Researcher: The target is a LURP-one-related protein from Chryseobacterium, possibly a single domain of it.

Target sequence: MEYKIVFSKNSTDIVDSSGSIIFKTVCKTYFFKRKYFVYDSTDNLLLVFQKTDFLLIFLKTKILLNNLDHSFEYKKSGLSYFLIMNDITITFRGMLVGYLRTQFIADNKIIGYINEEYEFPNNKMNITFINEDRLNQYCLILFIIATVNYWDSH

Starting minibinder: MSAKEKLMELLRKKLEQGYTQIQIAVAGAEFASDVDDDDEDAKDIDEMLEAAYKEGLKSMSAEEFVQFARNFLAARQ

In silico complex, binder last:
């Protein structure tokens, strides 16, 4: 299963192999808060999360609404991003520099790959999964939460 | 207690503990991030923090910031 990633200012969108946008992100900015609204391909609201940045000192991500099948907690620790569900944790490790080339890990197993390739003016990025699995959509959700400001930081 | 009253108690405690105005304002922003969007006080708390920044938070003393917050929120009921 292969997915293409489309970055824009304050947005990470996911496109499937048929060219359909399966996750679309919209951002509303307030003084020190940004709210991100994630929609499916038929404009159903799936997730709302908020990123707070007060003076570059207080940084927090909070899930405001979750219409997905399972609850989860989001956490960042160092370069690693975690989506914690009842009895399983999905993670991937970011990078300080260079192109993002990493994998999704669940239960100490690689379940998918993240690959960024240079292309002017915007790099190509894709996500591939080893198997069809319900965890795959949660990997994509974790990726969206982790990367909505990727364009601004790169 | 209302979210405004809880916030003011937090800010006063931080002032008594000797924290700087930046540390106190950061504690306020953390509190504000946890207030529900539909809470009747949520907008006023967010606007207080914005106004303090625009008024010159970096130049305030800790006592001046806490006093600013009290006056701002009291004027909003």
């Amino acid at each position: 299963m292969e997915y293409k990633i489309v970055f824009s200012k304050n947005s990470t969108d996911i496109v499937d192999s048929s060219g359909s946008i399966i996750f679309k992100t919209v951002c509303k900015t307030y003084f020190f808060k940004r709210k991100y609204f994630v929609y499916d391909s038929t404009d159903n609201l799936l997730l709302v999360f908020q990123k707070t940045d007060f003076l570059l000192i207080f940084l927090k991500t909070k899930i405001l609404l979750n219409n997905l099948d399972h609850s989860f907690e989001y956490k960042k620790s160092g370069l690693s991003y975690f989506l914690i569900m009842n009895d399983i944790t999905i993670t991937f490790r970011g990078m300080l520099v260079g192109y993002l080339r990493t994998q999704f890990i669940a239960d100490n197993k690689i379940i998918g790959y993240i690959n960024e390739e240079y292309e002017f003016p915007n790099n190509k990025m894709n996500i591939t999964f080893i198997n069809e699995d319900r965890l795959n959509q949660y990997c994509l959700i974790l990726f969206i939460i982790a990367t909505v400001n990727y364009w601004d930081s790169h | 207690m209302s979210a405004k009253e809880k916030l003011m108690e937090l800010l006063r405690k931080k002032l008594e503990q000797g924290y700087t105005q930046i540390q106190i304002a950061v504690a306020g922003a953390e509190f504000a991030s946890d207030v529900d969007d539909d809470d009747e006080d949520a907008k006023d708390i967010d606007e207080m923090l914005e106004a303090a920044y625009k008024e010159g938070l970096k130049s305030m003393s800790a006592e001046e910031f806490v006093q600013f917050a009290r006056n701002f929120l009291a004027a909003r009921q």

Modeller: All structures and outcomes here are computed rather than measured, with each effect resting on how a predicted interface scores.

Researcher: What does A32M+D46M+L49I do to the binder?

Modeller: It is disfavored by the calculation, and no reliable complex emerges. In the starting binder, Ala32 makes a backbone hydrogen bond to target Lys33, Asp46 forms a salt bridge with that lysine, and Leu49 rests on target Phe32 and Phe54. Methionine cannot keep the salt bridge, a plausible cost, but the swaps are not separated.

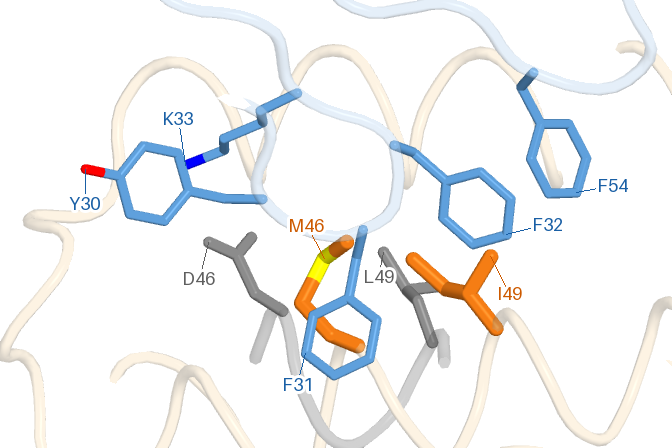
D46M and L49I near target Phe31, Phe32, Lys33 and Phe54, with old side chains gray, new ones orange and target residues blue. Here and below, any dashes link polar atoms that lie close in one sampled model; some don't hold up in repeat predictions, and the text doesn't count them.

Researcher: How about S33N+D34N+Y53W?

Modeller: By the score it is inferior to the start. Binder Ser33 touches target Phe58 and has a backbone hydrogen bond to Lys62, binder Asp34 pairs with target Lys60, and binder Tyr53 lies against target Phe31 and Leu55. Lost charge or tryptophan's bulk could matter, though the mutant's placement is too uncertain to tell.

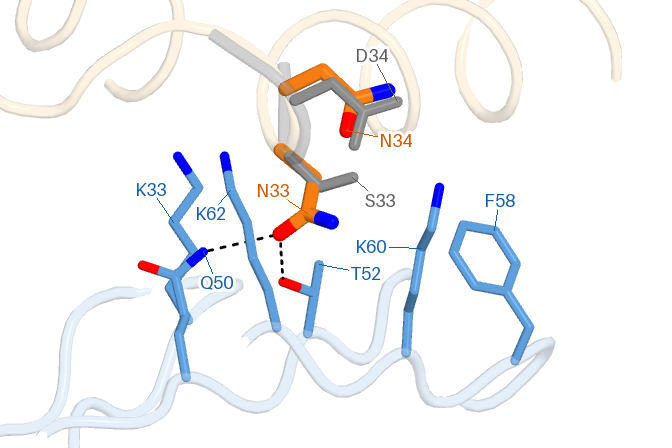
S33N and D34N beside target Phe58, Lys60 and Lys62.

Researcher: And A29R+S33A+L49S?

Modeller: The calculation disfavors this too, with no dependable docking. Binder Ala29 in helix 2 and Leu49 in helix 3 both contact target Phe54. A charged arginine and a small polar serine probably suit that ring poorly, but removing the hydroxyl of binder Ser33 may also contribute.

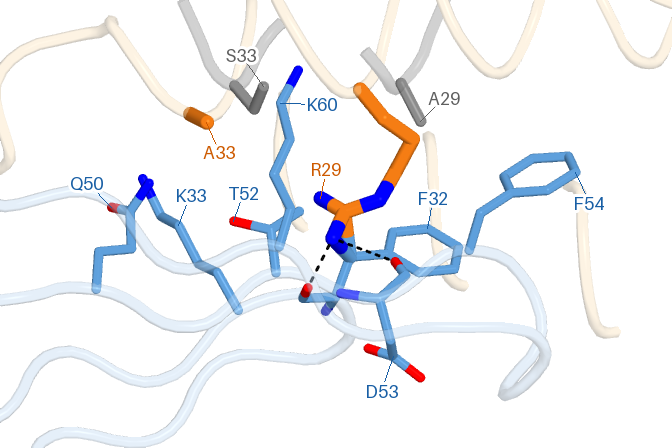
S33A and A29R near target Phe32, Phe54 and Lys60.

Researcher: What happens with K43E alone?

Modeller: It is favored by the calculation and becomes the current lead. Neither lysine nor glutamate at this helix 3 position holds a steady contact with the target, although binder Ala29 now reaches target Phe32. The target site is rich in lysines, so a more negative binder may suit it at a distance.

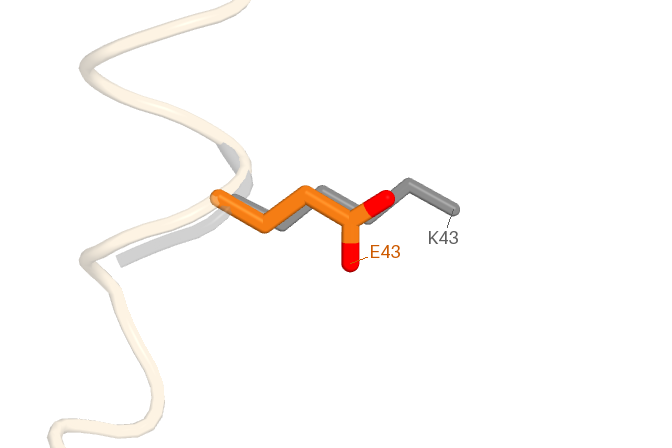
K43E, with no target residue near enough to draw.

Researcher: With Glu43 in place, what about D34S+Y53R+L57I?

Modeller: That mutant is inferior by the score. Binder Ser34 only brushes target Lys62, where aspartate had a salt bridge to Lys60. Binder Arg53 grazes target Phe54 and Leu55 in place of the tyrosine's packing against Phe31 and Leu55. Binder Ile57 and Glu47 gain contacts with target Leu55 and Phe31 respectively, but binder Val26 leaves target Phe54 and binder Ala29 leaves target Phe32. The losses seem to outweigh the gains.

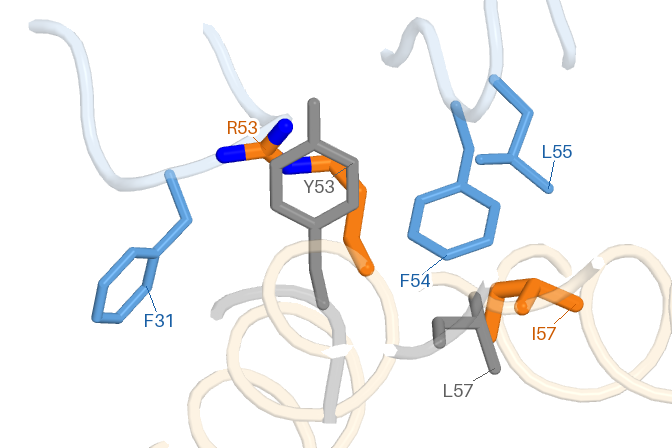
Y53R and L57I beside target Phe31, Phe54 and Leu55.

Researcher: What does S33F do by itself?

Modeller: The calculation disfavors it. Binder Ser33 in helix 2 touches only target Phe58, whereas the ring spreads over Thr52, Phe58, Lys60, Thr61 and Lys62, with a backbone hydrogen bond to Lys62. However, binder Ala29 and Ala32 come off target Phe32, and binder Asp34 loses target Lys60. The ring apparently gains its footing at its neighbors' expense.

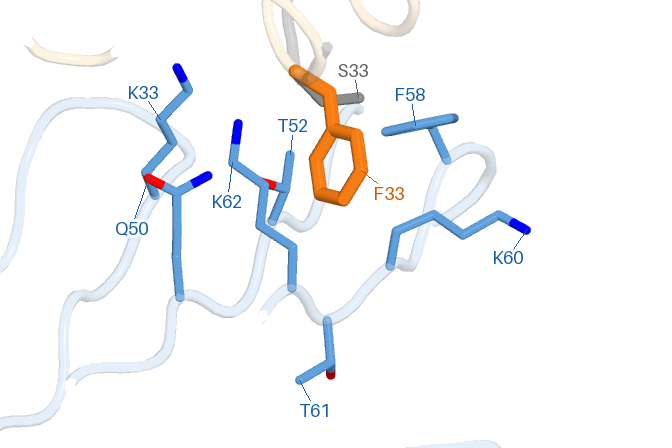
S33F among target Thr52, Phe58, Lys60, Thr61 and Lys62.

Researcher: How does A32F+D37Q+D46F fare?

Modeller: It is far inferior by the score, and the complex cannot be modelled with confidence. The swaps remove the charges that pair binder Asp37 with target Lys35 and binder Asp46 with target Lys33. They also put rings where binder Ala32 and Asp46 already touch target Phe32, so crowding may add to the lost attraction.

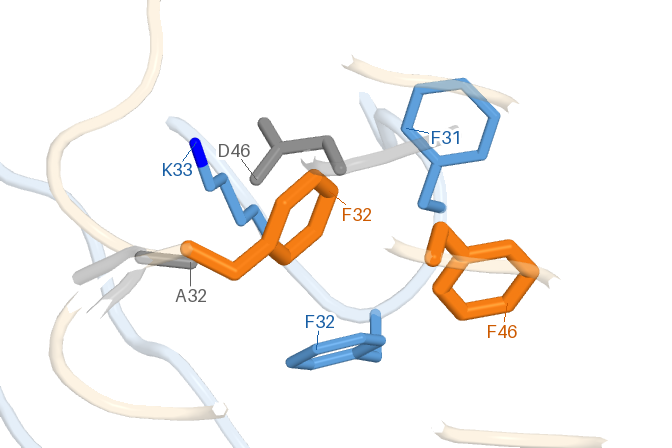
A32F and D46F near target Phe31, Phe32 and Lys33.

Researcher: And S33F+D37E+A42L?

Modeller: This is strongly favored by the calculation, and all three swaps join Glu43 in the current lead. Binder Phe33 keeps the contacts it made as a lone swap, adds packing against target Phe32, Lys33, Gln50 and Lys51, and moves its backbone hydrogen bond to Gln50. In the binder's loop, the longer Glu37 retains the bridge to target Lys35, adds one to Lys33 and hydrogen-bonds to Tyr30. Binder Leu42 reaches target Tyr30 and Phe32, where alanine had no steady contact.

Binder Asp46 now touches target Tyr30 and hydrogen-bonds to the backbone of Phe31, while binder Asp34 switches from target Lys60 to Lys62. Binder Ala29 loses target Phe32, and binder Ala32 its hydrogen bond to target Lys33. Since S33F alone is disfavored, the gain seems to need one or both companion swaps.

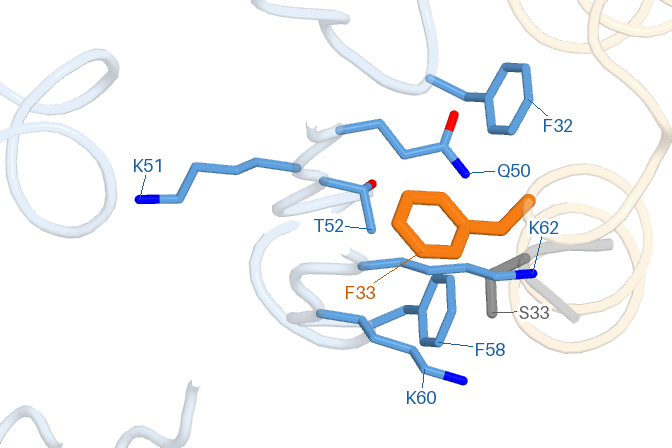
S33F among target Phe32, Gln50, Thr52, Phe58 and Lys62.

Researcher: What about E40P+E43Q+L73F?

Modeller: The score makes it much inferior to the current lead. None of these binder positions steadily touches the target, before or after. Yet binder Ala32 and Phe33 both lose target Phe32, and binder Phe33 also leaves target Lys33. It gains a backbone hydrogen bond to target Lys62, and binder Asp46 bridges to target Lys33. A stiffer loop or reduced negative charge might shift the fit, but the cause is unresolved.

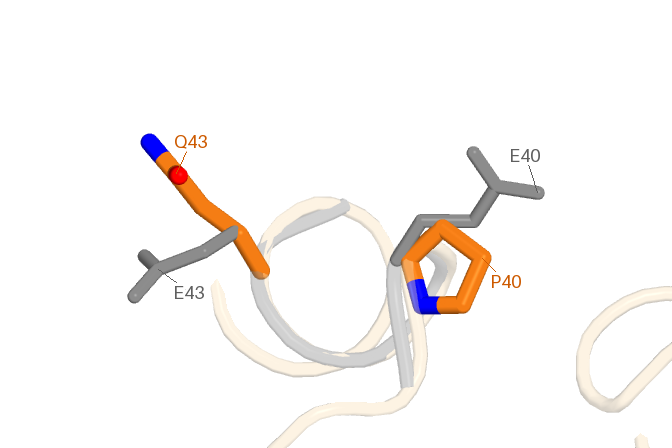
E43Q and E40P, with the earlier binder overlaid on the new pose and no target residue within drawing range.

Researcher: What is the effect of D46V?

Modeller: The calculation strongly disfavors it and finds no trustworthy arrangement. Binder Asp46 nestles against the target loop of Tyr30, Phe31 and Phe32, hydrogen-bonding to the backbone of both phenylalanines. Valine's side chain cannot make those bonds, which suggests that this aromatic loop needs a polar anchor as well as greasy partners.

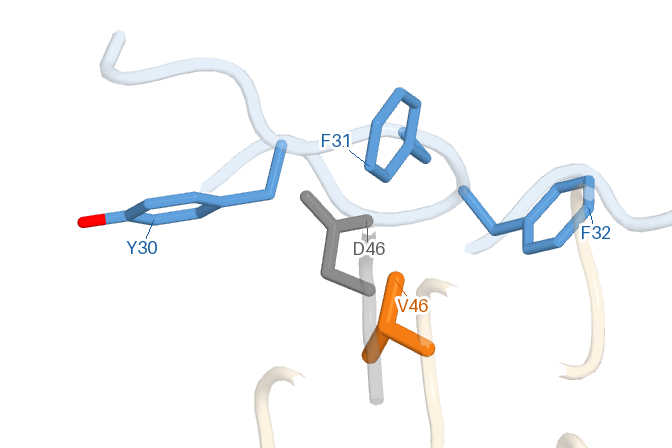
D46V against target Tyr30, Phe31 and Phe32.

Researcher: How does L7V+L11A+Y19K come out?

Modeller: Far inferior by the score, with no convincing docking. Binder Leu7 and Leu11 in helix 1 and Tyr19 in the following loop have no steady target contacts, so the interface does not explain it. Smaller or charged replacements may weaken the binder's own fold.

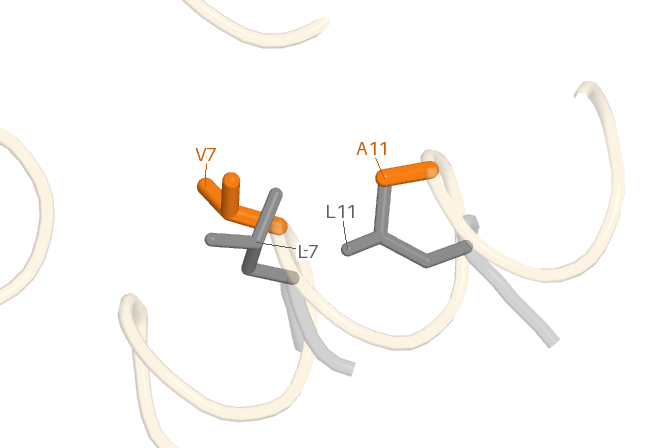
L7V and L11A, with the mutant overlaid on the earlier pose and no target residue close enough to show.

Researcher: And L11A+K58L+S59E?

Modeller: The calculation finds it about level with the current lead, which stays. Binder position 11 and loop positions 58 and 59 have no lasting target contact in either form. L11A is tolerated here, so the previous mutant's loss probably involves L7V or Y19K.

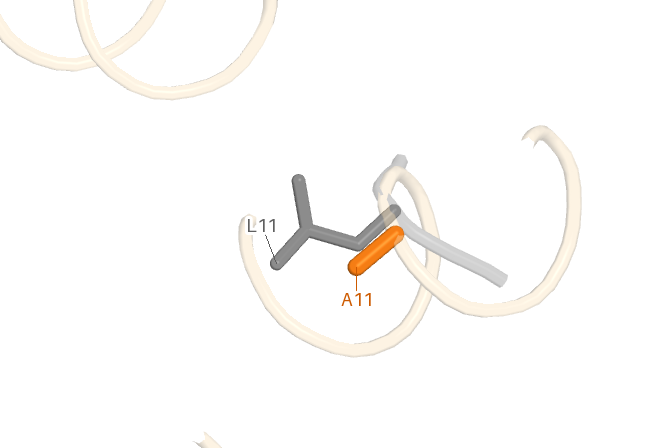
L11A, with no target residue in drawing range.

Researcher: What does F33T+E37D+E43K do?

Modeller: It is heavily disfavored by the calculation, leaving the binder's position uncertain. Threonine removes the binder ring that spans target Phe32, Gln50, Thr52 and Phe58. Aspartate shortens the binder's reach toward target Tyr30, Lys33 and Lys35, and lysine undoes the favored charge swap at binder position 43. Each could contribute.

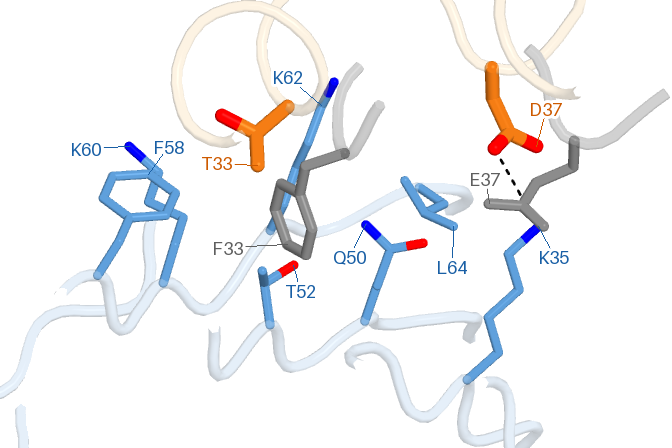
F33T and E37D near target Lys35, Gln50, Thr52 and Phe58.

Researcher: What about L49F on its own?

Modeller: By the score, the mutant is greatly inferior. Binder Leu49 sits against target Phe31 and Phe32, whereas phenylalanine touches Phe31 and Phe54. Binder Phe33 loses target Phe32 as well. The rigid, larger ring seems to disturb the packing around target Phe32, despite being hydrophobic like its surroundings.

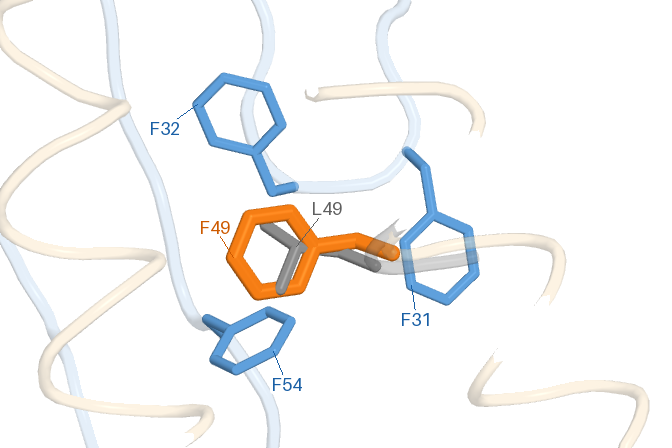
L49F beside target Phe31, Phe32 and Phe54.

Researcher: And Q23E?

Modeller: The score is essentially unchanged, and the swap is not kept. Neither residue at this helix 2 position of the binder steadily contacts the target. Extra negative charge evidently does not help everywhere.

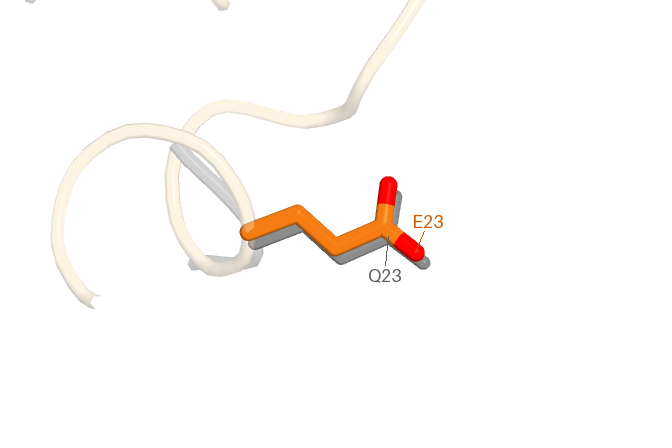
Q23E, with no target residue near enough to appear.

Researcher: How does G28V+K58L+L73F compare?

Modeller: It is superior by the score, and all three swaps enter the current lead. None makes a steady target contact, but binder Ala29 regains target Phe32. Replacing the flexible glycine next door may steady helix 2. That is only an inference, since no swap is isolated, and K58L and L73F appear earlier in a neutral and a strongly disfavored mutant, respectively.

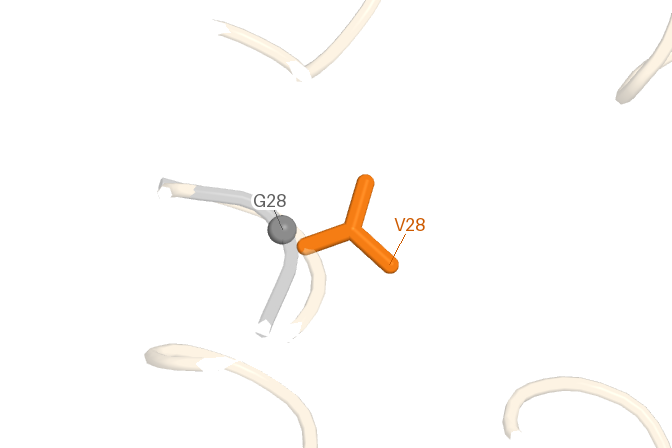
G28V, with no target residue close enough to draw.

Researcher: What happens with A29L?

Modeller: The calculation disfavors it sharply, and no reliable complex is predicted. Binder Ala29 fits against both target Phe32 and Phe54. There is probably room for little more than its methyl group, which would also fit the earlier result for the mutant carrying arginine there.

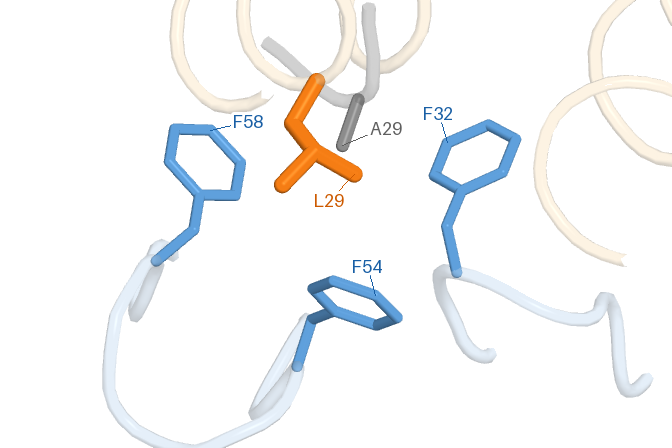
A29L near target Phe32, Phe54 and Phe58.

Researcher: And E37L?

Modeller: That is far inferior by the score. In the current lead, binder Glu37 lies along target Lys35 and forms a salt bridge with it, while leucine holds no steady contact. Binder Asp34 also loses its bridge to target Lys62, and a new contact between binder Leu42 and target Lys33 does not compensate. The charge appears to help secure this loop.

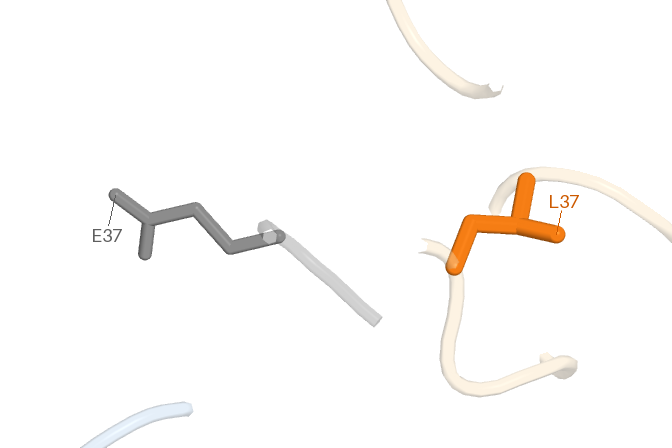
E37L, with the earlier binder overlaid on the new pose and no target residue near enough to show.

Researcher: What about F33D+L42D+E50K?

Modeller: It is strongly disfavored by the calculation, with no credible placement on the target. Aspartates replace the binder's broadly packed Phe33 and the Leu42 that covers target Tyr30 and Phe32. Binder Glu50, which rests on target Phe31, reverses its charge. Acids are probably poor substitutes for hydrophobic packing even near lysines, though the swaps cannot be judged individually.

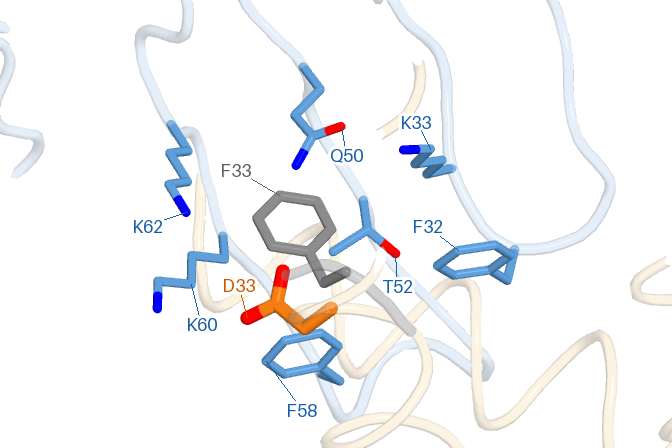
F33D near target Phe32, Gln50, Thr52 and Phe58, with the mutant overlaid on the earlier pose.

Researcher: Which design is best overall?

Modeller: The one carrying G28V+S33F+D37E+A42L+K43E+K58L+L73F. It is far superior to the start by the score, and its interface is predicted with confidence.

Final sequence: MSAKEKLMELLRKKLEQGYTQIQIAVAVAEFAFDVDEDDEDLEDIDEMLEAAYKEGLLSMSAEEFVQFARNFFAARQ

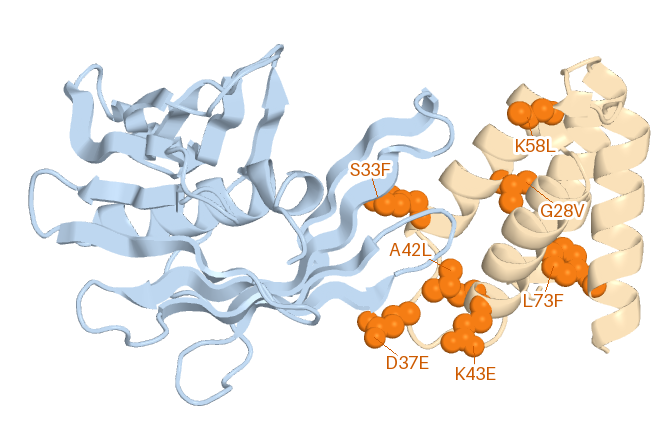
The whole final complex, with the target pale blue, the binder pale orange and side chains that differ from the start as orange spheres.

Researcher: What does this target want from a binder?

Modeller: The predictions favor closely fitted hydrophobic packing, flanked by well-placed acids. On the binder, a small Ala29 meets target Phe32 and Phe54, Leu49 meets those rings and Phe31, and Leu42 covers target Tyr30 and Phe32. Binder Phe33 spans target Phe32 and the strands bearing Gln50 and Phe58, but is favored only in the company of Glu37 and Leu42. Binder Ile22, Ala25, Val26, Glu30 and Tyr53 extend the packing across target Phe31, Phe54, Leu55, Ile57 and Phe58.

Among the binder's acids, the predictions favor Asp46 for hydrogen bonds to the target loop's backbone and Glu37 for target Lys35, with Asp34 pairing with target Lys62. Glutamate is preferred to lysine at binder position 43 even without direct contact. They disfavor extra bulk at binder positions 29 and 49, hydrophobic replacements at 37 and 46, and combined swaps that strip out the large nonpolar side chains at 33 and 42.